Scientist: The target is the anti-sigma factor antagonist from Mycobacterium asiaticum: MSPEDLIATSVERRAGVVLLTVTGEIDLSSAPHLAGAIDEVLAEEPAALIIDLSGVDFLASVGLQLLGQTGERSKGKRYFAVVATGPTTLRPIRLTGMDSKFELHTTVDDALREIPPPIE

The starting nanobody, numbered sequentially along its chain, is: QVQLQESGGGLVQAGGSLRLSCAGSGRTFPDMWMAWFRQAPGKEREFVSSIFWGNGGKVYRDSVKGRFTIARDNAANAVYLQMNSLKPEDTAVYYCAAIHLLRSPDYWGQGTQVTVSS

Colleague: Every structure and every verdict on binding here is a prediction from a modelled interface, not a measurement.

Scientist: What happens when the binder takes F52->Y/G57->A in CDR2 and D106->E in CDR3?

Colleague: That variant is superior by the score and becomes the current lead. The longer E106 keeps the salt bridge to target R91 and also reaches target L95, which may help. Y52 still rests on target S61 but leaves Q65, which A57 now grazes. No mutation can be credited alone.

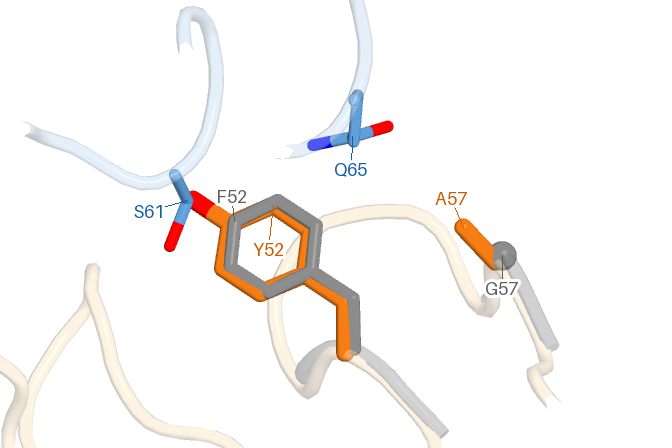
F52->Y and G57->A near target S61 and Q65, with old side chains gray, new ones orange and target residues blue. The close-ups each come from a single predicted structure, whose polar contacts are dashed; the text counts only contacts that most of the models share.

Scientist: How about D31->E in CDR1 with L101->W in CDR3?

Colleague: The modelled interaction gets much weaker. D31 hydrogen-bonds to both the side chain and backbone of target S61, and glutamate loses both bonds, perhaps because it is too long. W101 meets the same target residues as leucine: A60, S61, L64 and P92.

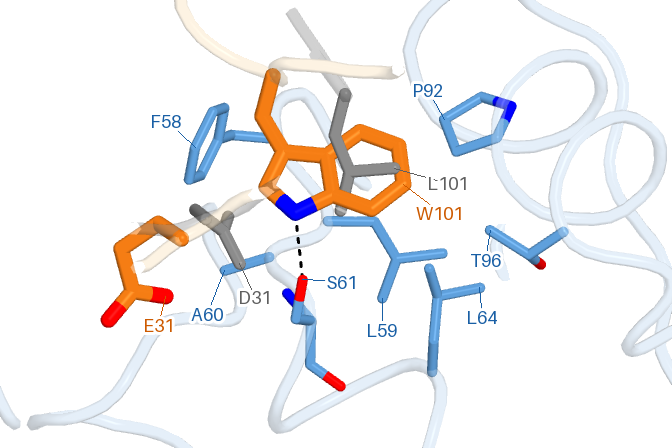
L101->W and D31->E beside target A60, S61, L64 and P92.

Scientist: And W33->H/N55->Y/R103->Y, one mutation in each CDR?

Colleague: It is far less likely to bind, by the model, and no reliable pose emerges. W33 normally hydrogen-bonds to target S61 and lies against Q65, T96 and M98, a span histidine probably cannot cover. The binder's N55 also had a hydrogen bond to target Q65, while R103 had no stable contact.

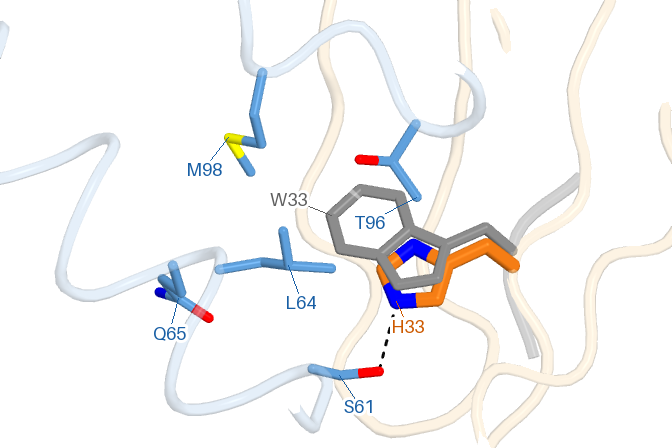
W33->H among target S61, L64, Q65, T96 and M98.

Scientist: What does M32->Y/N55->D/S104->N do?

Colleague: It is expected to reduce affinity, though the contacts don't show why. D55 keeps the hydrogen bond to target Q65, N104 in CDR3 skims target R91 as serine did, and neither residue at CDR1 position 32 engages the target steadily.

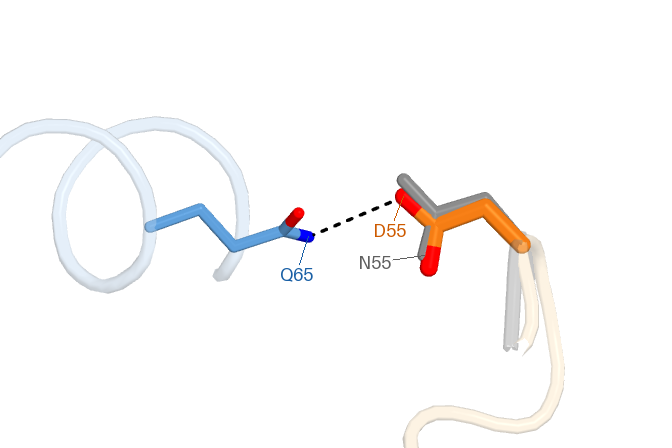
N55->D next to target Q65.

Scientist: Suppose we take W33->L/L101->Y/R103->W.

Colleague: That is predicted to destabilize the complex severely, leaving no trustworthy pose. Leucine lacks both the broad ring of W33 and its hydrogen-bond donor, and tyrosine brings a larger, more polar group toward target L64 and P92. Either could contribute.

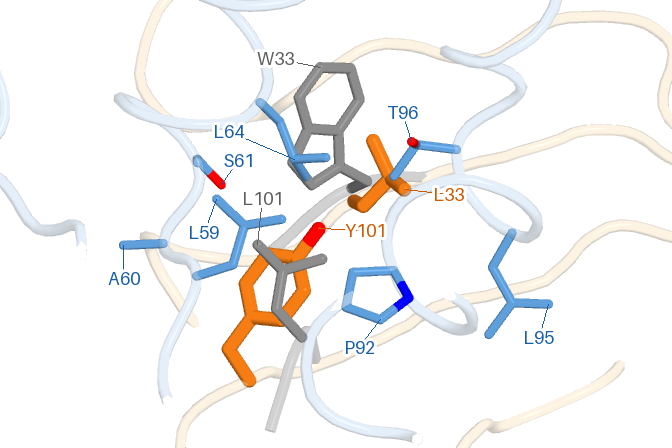
L101->Y and W33->L laid onto the earlier design's pose, near target S61, L64, P92 and T96.

Scientist: What about H100->D/S104->N, both in CDR3?

Colleague: The modelled interaction gets stronger, so the current lead takes both. The contact changes are modest: D100 gives up histidine's light touch on target R91, N104 brushes target P87 and P92 as well as R91, and L101 slips off target L64. Extra negative charge near R91 might help, but no new salt bridge appears.

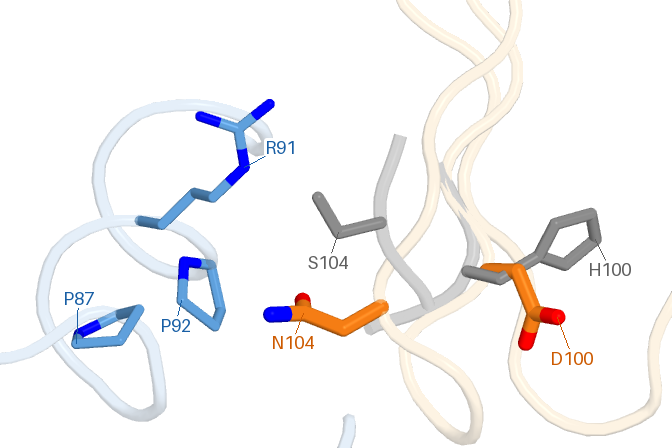
S104->N and H100->D by target P87, R91 and P92, with the old binder laid onto the new pose.

Scientist: How does F29->L/K58->T/E106->D compare?

Colleague: It is about level by the score, so the current lead stays. D106 preserves the salt bridge to target R91, suggesting either acid serves. Position 29 in CDR1 has no lasting contact, and 58 in CDR2 only skims target K101. The binder's V59 and L101 pick up target K101 and L64, respectively, without net benefit.

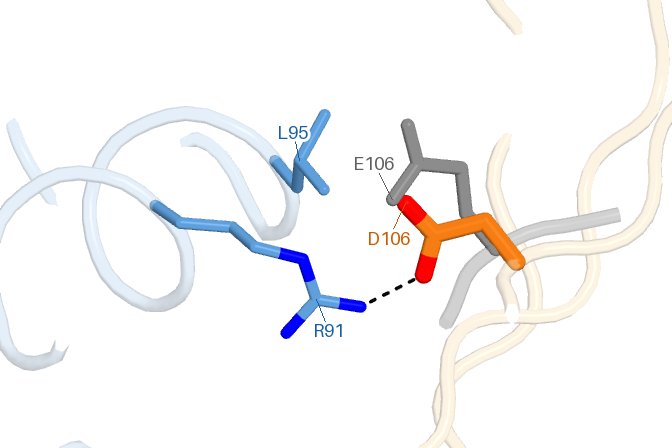
E106->D beside target R91 and L95.

Scientist: And N55->G/A57->N/L102->T?

Colleague: Predicted affinity is essentially unchanged, and none is kept. The hydrogen bond to target Q65 moves from binder position 55 to 57, plausibly an even trade. In CDR3, T102 loses most of leucine's contact with target F58, while E106 settles against target L95.

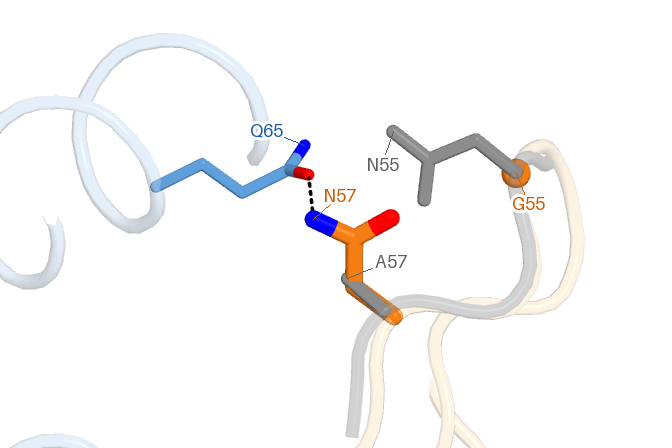
A57->N and N55->G around target Q65.

Scientist: What comes of N55->D/L102->A/P105->A?

Colleague: This variant is more likely to bind, by the model, and becomes the current lead. D55 and A102 only graze target Q65 and F58, respectively, and position 105 stays clear of the target. However, L101 regains target L64 and E106 gains target L95. Trimming a leucine and removing a proline may let CDR3 seat better.

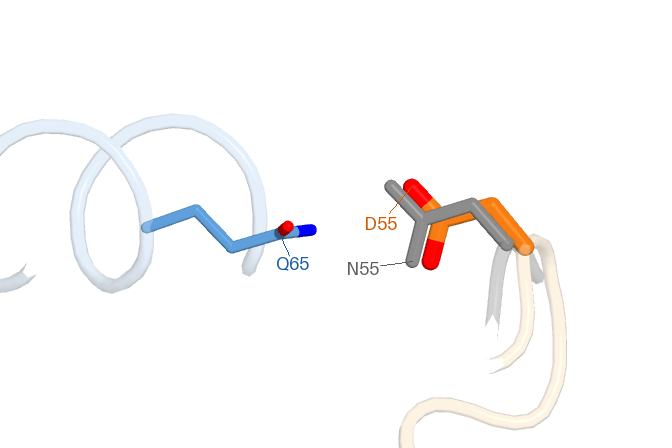
N55->D alongside target Q65.

Scientist: Consider V59->S in CDR2 with I99->W/L101->I in CDR3.

Colleague: It is far inferior by the score. S59 loses valine's packing against target G97 and M98. I101 holds target P92 but lets go of S61 and L64, while W99 extends from target L95 to T96. D31 and N104 also lose their hydrogen bonds to the backbone of target S61 and P87, respectively, so the altered shapes may shift the whole fit.

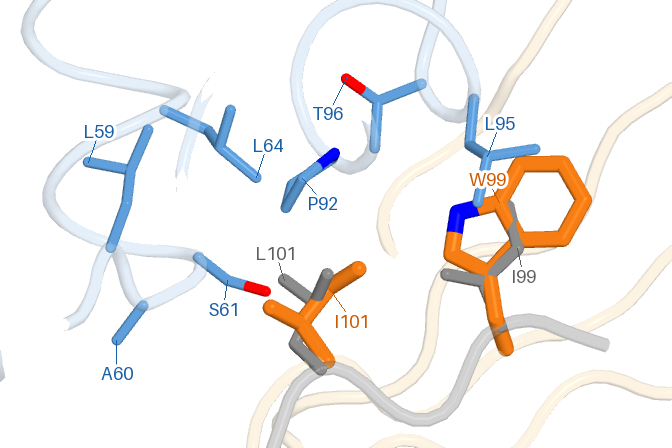
L101->I and I99->W near target S61, L64, P92, L95 and T96.

Scientist: What about W33->K/A35->T/L101->M?

Colleague: The model expects a steep drop in affinity and cannot place the binder with confidence. Lysine puts a charge where tryptophan covered target T96 and M98, a likely mismatch. A35 in CDR1 only brushed target L95, and the effects of T35 and M101 can't be separated out.

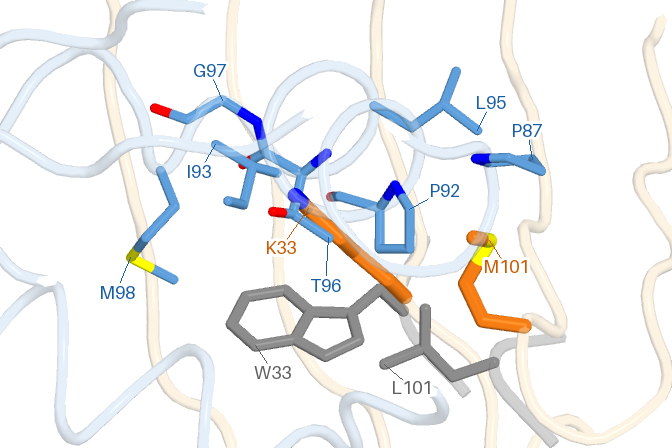
L101->M and W33->K laid onto the earlier design's pose, near target P92, L95, T96 and M98.

Scientist: How does D31->S/V59->Q/N104->T fare?

Colleague: The modelled interaction weakens. Q59 still lies against target G97 and M98, but S31 loses both hydrogen bonds to target S61, and T104 loses the one to the backbone of target P87. These shorter side chains may not reach their partners. E106 also comes off target L95.

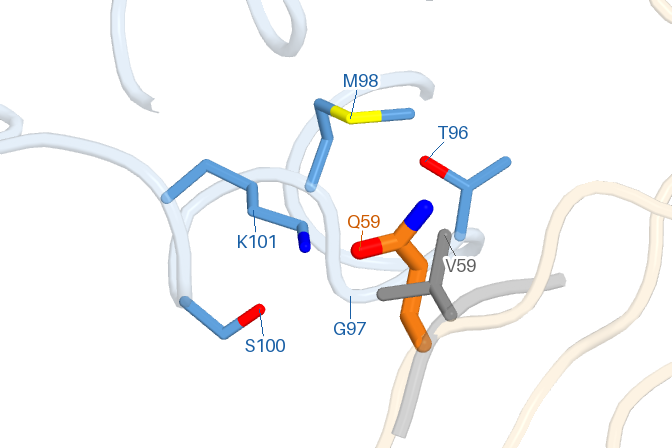
V59->Q by target G97 and M98.

Scientist: And D31->E/D55->I/A57->G?

Colleague: That is inferior by the score. E31 has no stable contact with the target, and N104 loses its bond to target P87. I55 grazes target Q65 much as aspartate did. The backbone of G57 gains a hydrogen bond to Q65, apparently too little to compensate.

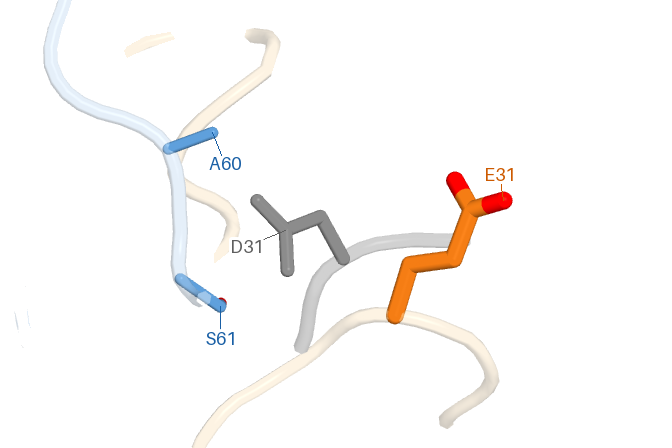
D31->E near target A60 and S61.

Scientist: What happens with D31->N/W33->L/V59->T?

Colleague: Binding becomes much less likely, by the model, with no dependable pose. N31 drops the charge beside target S61, and T59 adds polarity near target G97 and M98. Still, every variant replacing W33 has lost its pose, which points to the tryptophan, although it never changes alone.

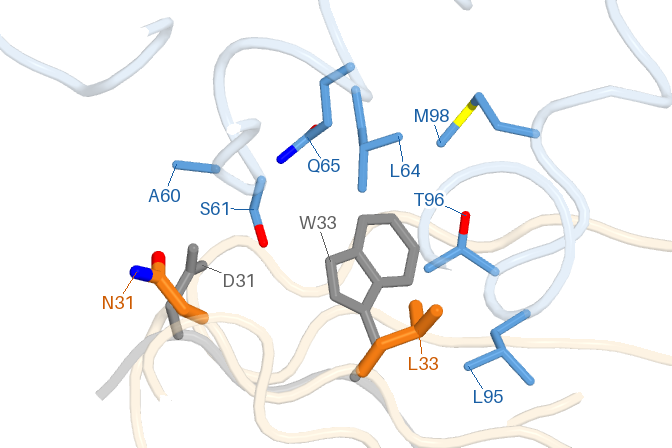
W33->L and D31->N laid onto the earlier design's pose, near target S61, Q65, T96 and M98.

Scientist: What of D31->I/V59->Q/L101->M?

Colleague: It is predicted to destabilize the complex greatly. Isoleucine's side chain cannot hydrogen-bond to target S61. M101 and W33 also leave that serine, shifting toward target L59 and L64, respectively, and N104 loses target P87. Q59 keeps valine's contacts, so the loosened hold on S61 seems the likelier cause.

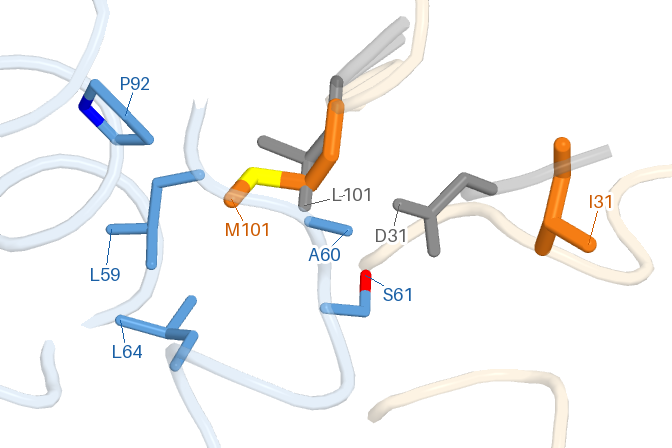
L101->M and D31->I beside target L59, S61, L64 and P92.

Scientist: How about S50->N/Y52->Q in CDR2 with I99->W?

Colleague: Expected affinity falls sharply, and the pose is unresolved. The small S50 hydrogen-bonded to the backbone of target T96, Y52 rested on target S61, and I99 on target L95. Larger residues at 50 and 99 may crowd this patch, though that is only an inference.

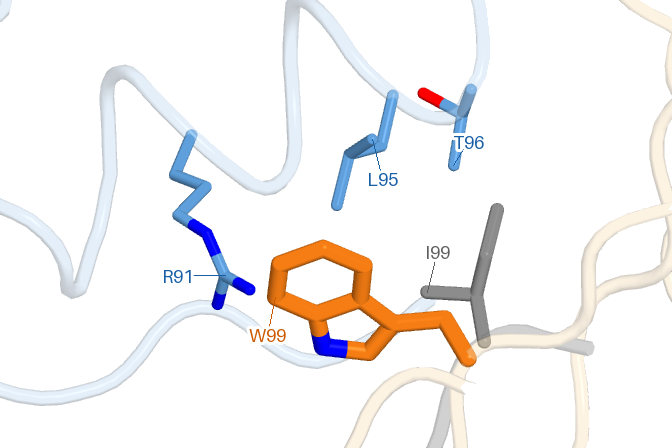
I99->W laid onto the earlier design's pose, near target R91, L95 and T96.

Scientist: And Y52->F/D55->G/L101->F?

Colleague: The modelled interaction gets weaker. F52 still sits on target S61, and G55 loses just a faint touch on target Q65. F101 keeps leucine's partners and adds target A60 and T96, while W33 gains target L64. The contacts don't explain the decline, but wider contact need not mean better fit.

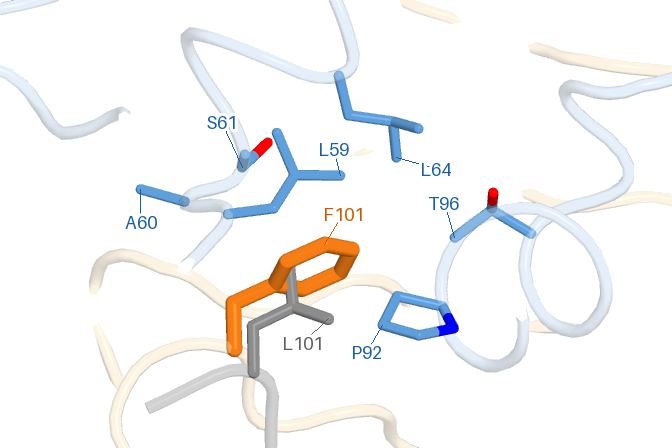
L101->F among target A60, S61, L64, P92 and T96.

Scientist: Which design is best overall?

Colleague: The current lead, far superior to the start by the score and with a confidently predicted interface. It carries F52->Y/N55->D/G57->A/H100->D/L102->A/S104->N/P105->A/D106->E.

Its sequence is: QVQLQESGGGLVQAGGSLRLSCAGSGRTFPDMWMAWFRQAPGKEREFVSSIYWGDGAKVYRDSVKGRFTIARDNAANAVYLQMNSLKPEDTAVYYCAAIDLARNAEYWGQGTQVTVSS

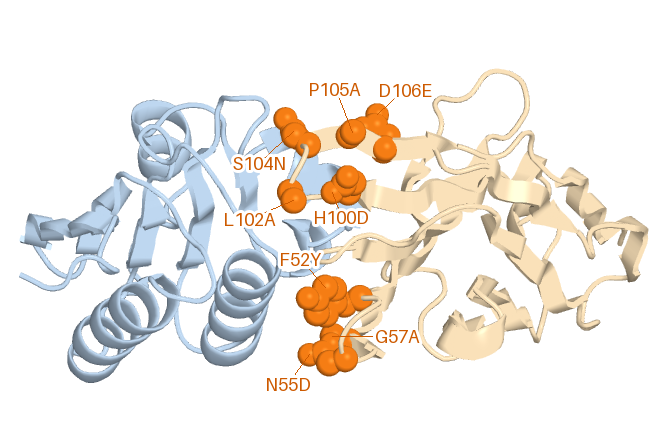
The whole final complex, with the target pale blue, the binder pale orange and side chains that differ from the start as orange spheres.

Scientist: So what does this target want from a binder?

Colleague: The predictions favor a mostly hydrophobic center with precise polar anchors. Target S61 is best met by the binder's short, acidic D31 and the ring of W33, which also covers target T96 and M98, with an aromatic residue at 52 alongside. L101 fits against target L64 and P92. Framework F37 and CDR3 I99 meet target L95, while framework F47 and CDR2 V59 cover the stretch from target T96 to M98.

The other favored anchors are a small S50 for the backbone of target T96, N104 for the backbone of target P87, and an acid at 106 for target R91. Binder positions 55, 57 and 102 look more permissive.

The predictions argue against replacing D31, W33 or L101, even with similar residues, and against tryptophan at 99. Every variant doing so fares worse in the model, though these mutations always come in combinations, so each one's share remains uncertain.